# A nanobody against an Acidilobus PAD1/JAB1 protein

The surface this nanobody covers is largely nonpolar, made of a short helical stretch, a neighbouring loop and two adjacent tryptophans. It belongs to a putative metal-dependent protease of the PAD1/JAB1 superfamily from Acidilobus.

Target sequence: MKACEPLRLSRSLLEALSREASASGHEVVGFLLGVGCRALVVFPMENVASSSVEFLANPLDVVAAHNLAEALGLELIALYHSHPFGPAAPSSKDVEGMKWWPMTWLIVSAQGARAWRLAEGKAVEVPIELVA

Starting nanobody: EVQLVESGGGTVQPGGSLRLSCEVSGTGIYIGASGWDRQAPGKQRELVATINLLGGTNYADSVKGRFAISRDKDKNTVYLEMNNLKPEDTAVYYCDVPWLYLENGRNARSWGQGTQVTVSS

In silico complex, binder last:
């Protein structure tokens, strides 16, 4: 699985993610579906964790995201989640999770969104390109 | 009840190959990701290889190009094909399933009892 770099997002998609994140006191999680690293669809998933400092996606939602991507001719281009009380940077638990889900991660905080990938066991920031 | 059984370990010469298997059994389980840890005597446990339900894989630098992880979706079984084994690969290998979910929506992380791999002349 190849991590998207840069991650291409529209302003309207970023605003939708910010609204989802701000509406919850807990971490939200989902996939961005798209083509050529351009995100087109936000697919929210159930966070089965009970903590505002971590998330755990429902595997049935992950399968549903994959099936929808296949049906629409799209790819799963990024995993997103929110930090309701922290920066848009991966925690140590996020870095651990990237070892299991090696793809572009978009982290959404109150101050904005930043994208990341795993390189040699460390989180490295991925550029975000705003598109139409 | 969820059970994890590792198998396929043994003793081989340097340059040899082994195939480890981890069979996950239980009623009403879903596996989002699984992998292999290893622990050599006197060393910390380390994550060696991972695979998720989307087919994404990750490897420790020390095994890249020599080990290959795969899964059989029909059997809830994950495999670790180990090639060009070196004495440094000697360890107990554990199946590691941190993304194991139950029908009731709860998750569980599970490890097996381990299987010994010994690489010696």

Every structure and verdict here comes from computation, and no affinity has been measured. Residues are numbered sequentially along each chain, without an antibody numbering scheme. All mutations are in the binder, and each trial is compared with the incumbent, the best design so far.

## The helical patch and the tryptophan pair

Is the combination of L53I, Y101D and E103N neutral for binding? No, it is predicted to be very detrimental, and the variant cannot be placed reliably on the target. In the starting design, binder L53 rests on target V62 and V63. Binder Y101 lies against target V48, L56, A57 and P59 and hydrogen-bonds to the A57 backbone, while binder E103 has no lasting contact. Trading an aromatic ring for a charge on this greasy surface could be costly, but the three effects cannot be separated here.

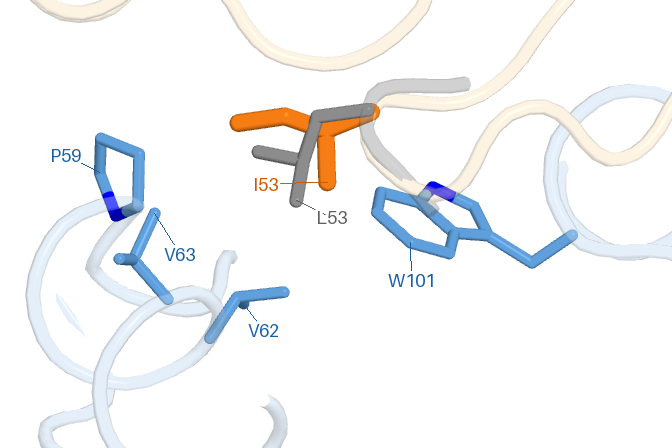
L53I beside target P59, V62, V63 and W101, with the old side chain gray, the new one orange and target residues blue. Throughout, dashed lines are the polar contacts of just the one model drawn; a bond that most other predictions lack is treated as absent in the text.

How does the P98I variant bind compared with the incumbent? It is predicted to bind far more weakly, with no dependable docking position. Binder P98, in CDR3, sits against target W100. Isoleucine is also nonpolar, so this version of the loop may rely on proline's rigidity.

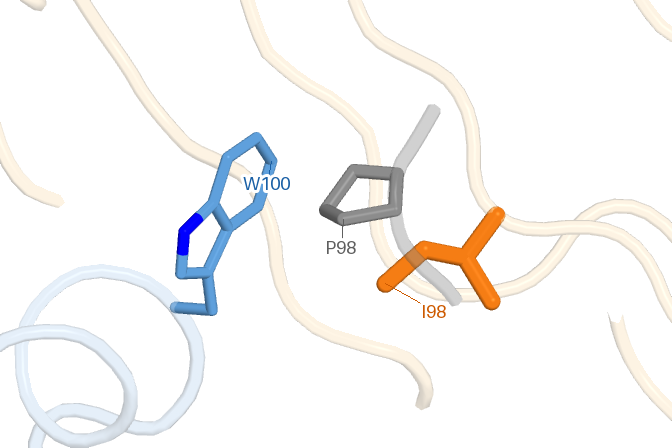
P98I beside target W100.

Would swapping the incumbent for the N107L variant improve our hit? No, the prediction is a large setback. Binder N107 touches target L56, seemingly a good partner for leucine. Yet the modelled complex becomes uncertain, and the contacts do not explain why.

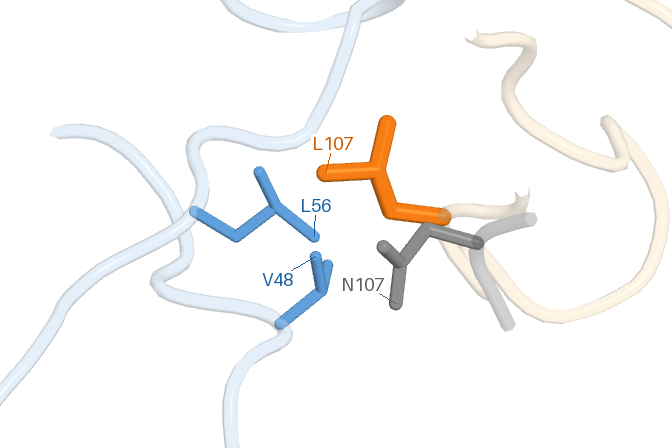
N107L beside target V48 and L56.

Up, down or flat: binding after S34G, G35P and L54D? Sharply down in the prediction, with no convincing complex. Binder S34 and G35 only graze target W100, whereas binder L54 nestles among target F31, V62, H66, L76 and W101. Burying a carboxylate there is probably unfavorable, though the glycine and proline mutations could also disturb the backbone.

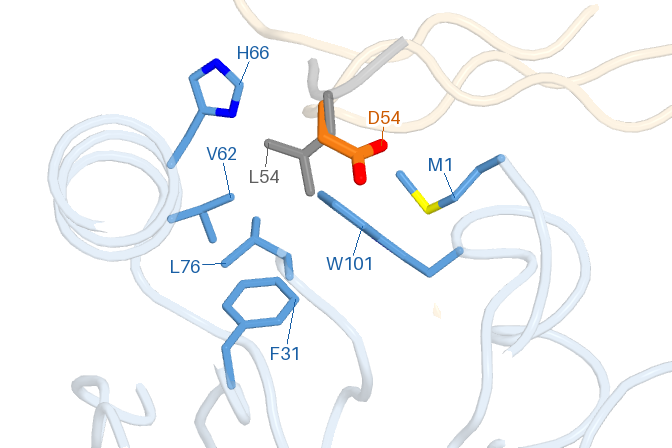
L54D among target M1, F31, V62, H66, L76 and W101.

Should A33R go into the affinity-maturation round? No, it is predicted to undermine binding severely, leaving no trustworthy pose. The methyl group of binder A33 meets target W100, and a long, charged arginine probably has no room there.

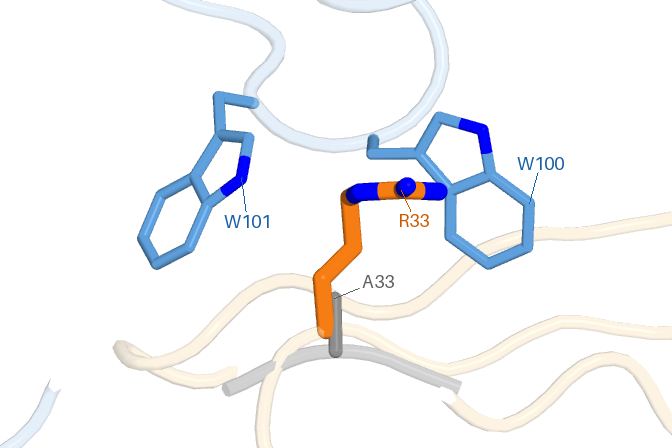
A33R beside target W100 and W101.

Is L53I on its own a neutral change? No, it is predicted to be very harmful, and the binder again finds no settled position. Isoleucine branches closer to the backbone than leucine and may fit poorly against target V62 and V63. This mutation alone could therefore account for the first trial's result.

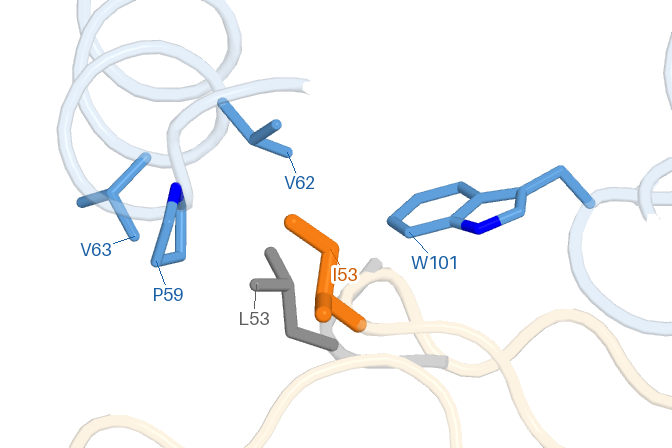
L53I beside target P59, V62, V63 and W101.

## CDR3, CDR1 and the target loop

How does a variant with G32S, L100Y and N107L bind relative to the incumbent? It is predicted to bind more tightly, and it becomes the incumbent with all three mutations. Binder L100 had no consistent contact, but the new Y100 lies across target V48, A57, N58 and P59 and hydrogen-bonds to the backbone of F55 and A57. Binder L107 meets target F55 instead of L56, and binder S32 brushes target P59 as well as W101.

CDR3 appears to rearrange: binder P98 and R109 also reach target F55, while binder W99 leaves target L56 and W101, and binder Y101 leaves target V48. The tyrosine at 100 is a plausible contributor, but it is not tested alone. Since N107L fared badly by itself, its effect evidently depends on the accompanying mutations.

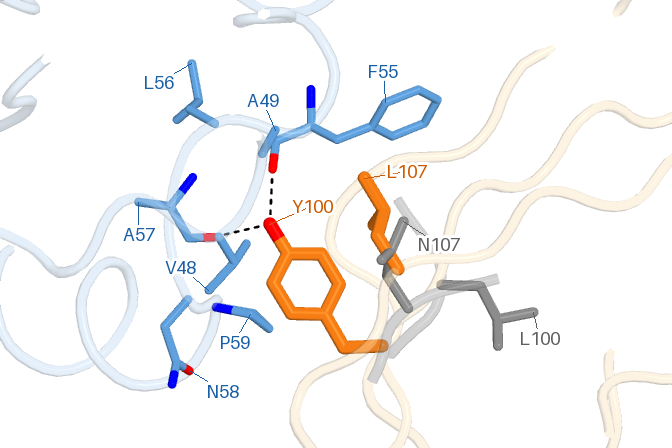
L100Y and N107L beside target V48, A49 and the stretch from F55 to P59.

Would replacing the incumbent with the R106K variant improve our hit? No, it is predicted to be a lateral move, and the incumbent stays. Neither side chain holds a contact with the target, and the positive charge is preserved. Binder Y100 stops packing against target A57, at no evident cost.

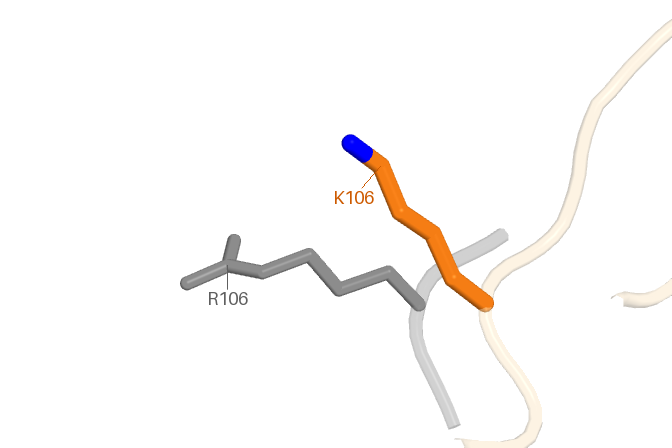
R106K, with no target residue near enough to be drawn.

Is binding up, down or flat after A33G? Up, according to the prediction, so G33 joins the incumbent. Without its methyl group, this position only skims target W100. Binder L53 gains target W101, and binder D61 approaches the like-charged target E120. Meanwhile binder L54, Y100 and L107 lose their packing on target L76, A57 and F55, respectively. The contacts give no clear explanation, but removing bulk may let the binder settle better around the tryptophans.

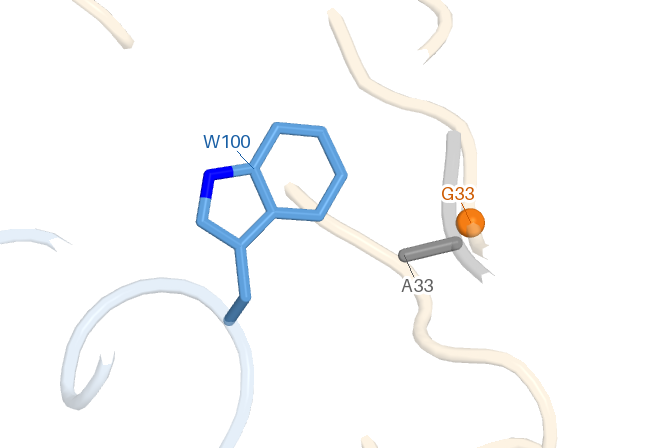
A33G beside target W100.

Should D96F, Y100F and G105Y go into affinity maturation together? No, they are predicted to damage binding badly, and no reliable complex emerges. In the incumbent, binder D96 lies against target W100, binder Y100 covers target V48 and P59, and binder G105 just reaches V48. Two new rings may crowd the interface, and the loss of the tyrosine hydroxyl cannot be judged separately.

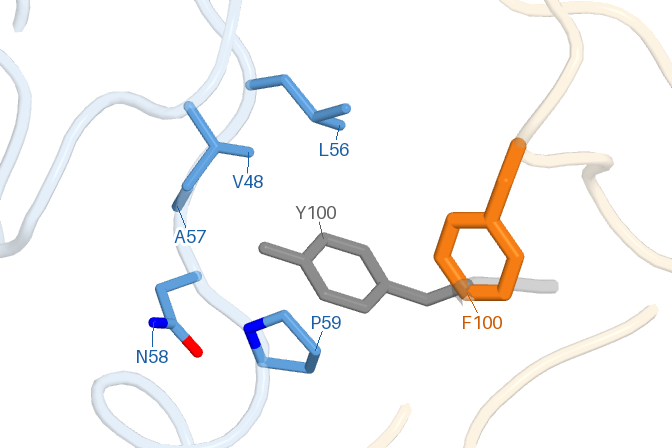
Y100F beside target V48, L56, A57, N58 and P59.

## The CDR2 edge

Is T57I neutral as far as binding goes? Yes, it is predicted to be about neutral, and it is not carried forward. Binder T57 grazes target M1 and P102, and isoleucine grazes only P102. The position seems too peripheral for a greasier side chain to matter.

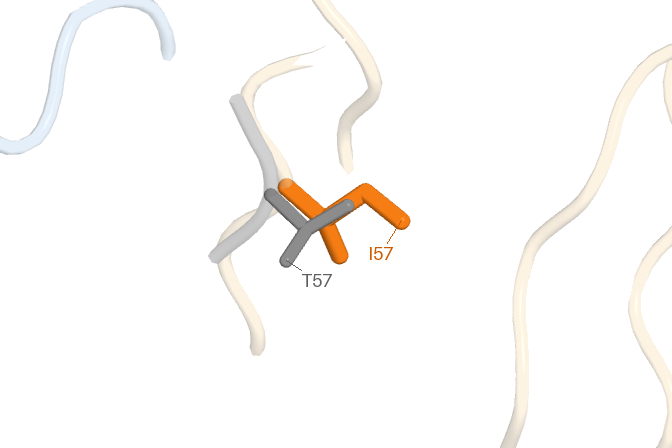
T57I, with no target residue near enough to be drawn.

How does the variant carrying N58Y, G105M and R109V compare with the incumbent? It is predicted to bind more weakly. Binder N58 hydrogen-bonds to the backbone of target K99 and touches K99 and P102; tyrosine keeps the K99 packing and reaches target L118 but gives up the bond and P102. Binder M105 finds target P59, binder V109 loses arginine's faint contact with target W100, and binder L47 also comes off W100. The new nonpolar contacts may not repay these losses, though no single mutation can be blamed.

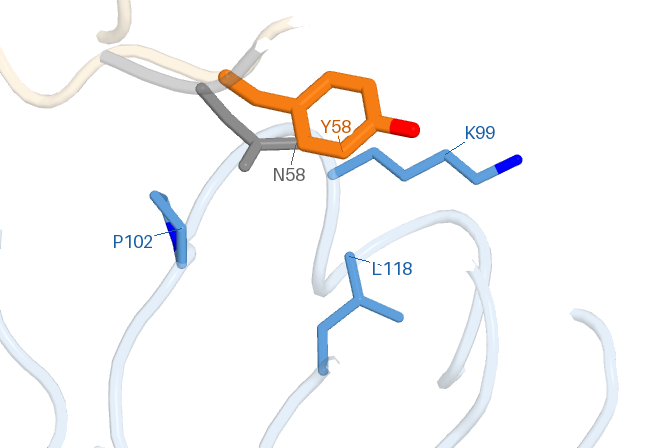
N58Y beside target K99, P102 and L118.

## Around target W100 and V63

Would the G33R variant improve on the incumbent? No, it is a large predicted setback, with no credible pose. Binder G33 lies just at the edge of target W100. With glycine preferred to alanine, and arginine faring poorly in both backgrounds, the likely constraint is space.

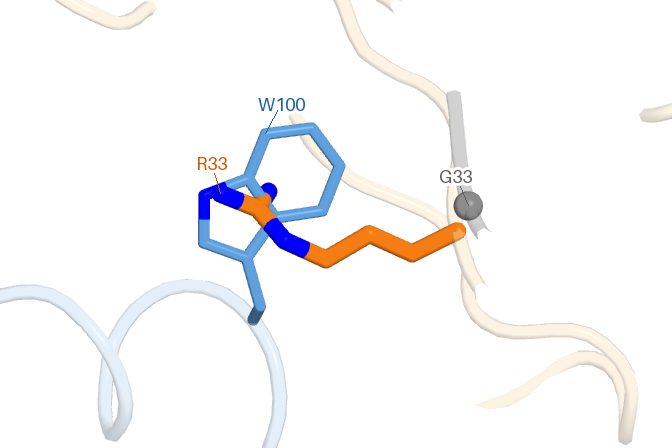
G33R beside target W100.

Up, down or flat: binding after S34W, D96V and P98R? Far down in the prediction. Binder V96 and R98 still pack against target W100, and binder W34 only grazes it, as serine did. Binder Y100 gains target L56, while binder Y30 loses target L60 and binder D61 loses its packing on target E120. These shifts do not clearly explain so large a drop, although added bulk and charge beside W100 may contribute.

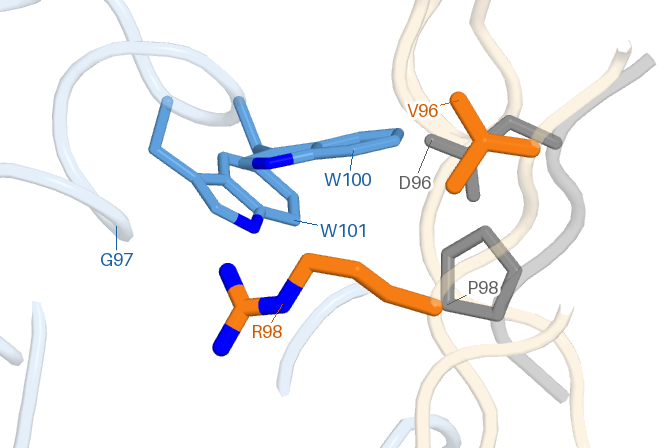
P98R and D96V beside target G97, W100 and W101.

Should L53I go into affinity maturation in this background? No, it is again predicted to weaken binding greatly. Binder L53 spans target P59, V62, V63 and W101, and isoleucine keeps all but V63, while binder S32 presses closer to P59. This supports the inference that leucine's shape matters, beyond its hydrophobicity.

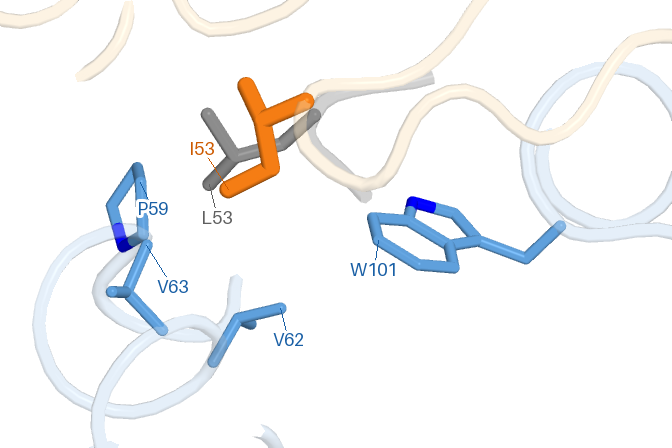
L53I beside target P59, V62, V63 and W101.

Is P98I neutral in the present incumbent? Yes, predicted binding is about the same, so the incumbent keeps its proline. Isoleucine maintains the contact with target W100. Binder Y100 trades target V48 for packing and a hydrogen bond with target N58, and binder L107 takes over V48. The same mutation was very harmful in the starting design, so the mutations adopted since may have made CDR3 less dependent on proline.

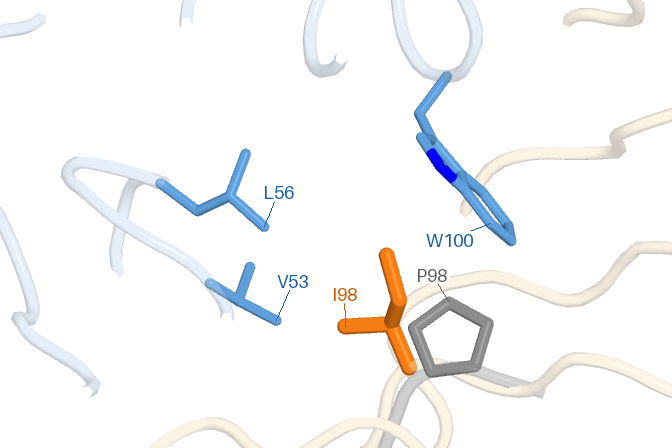
P98I beside target V53, L56 and W100.

## What the target wants

The best design carries G32S, A33G, L100Y and N107L. It is predicted to bind far better than the starting nanobody, with a confidently modelled interface.

Final nanobody: EVQLVESGGGTVQPGGSLRLSCEVSGTGIYISGSGWDRQAPGKQRELVATINLLGGTNYADSVKGRFAISRDKDKNTVYLEMNNLKPEDTAVYYCDVPWYYLENGRLARSWGQGTQVTVSS

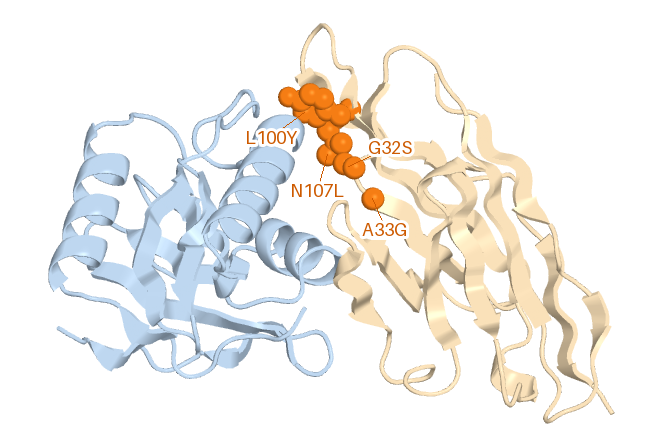
The final complex, with the target pale blue, the binder pale orange and the side chains that differ from the start as orange spheres.

The predictions favor a close fit around target W100, supplied by binder L47, T50, D96 and P98, with glycine at binder position 33. Isoleucine can serve at 98, but only in the improved background. Binder T50, N52 and N58 offer short polar side chains and hydrogen-bond to the backbone of target K99 and W100.

Over the target's helical patch and W101, the predictions favor nonpolar cover: specifically leucine at binder position 53, with binder L54 alongside and binder Y30 on target P59 and L60. Binder Y100 covers target V48 and P59, and binder L107 covers target L56; both are supported only as a set with binder S32.

The clearest things to avoid are isoleucine at binder position 53, arginine at 33, and N107L alone in the starting design. Charges at 54, 98 or 101 and bulky rings at 34, 58, 96 or 105 are suspect, though each was tried only in combination. The peripheral binder positions 57 and 106 tolerate the mutations tried but offer no predicted gain.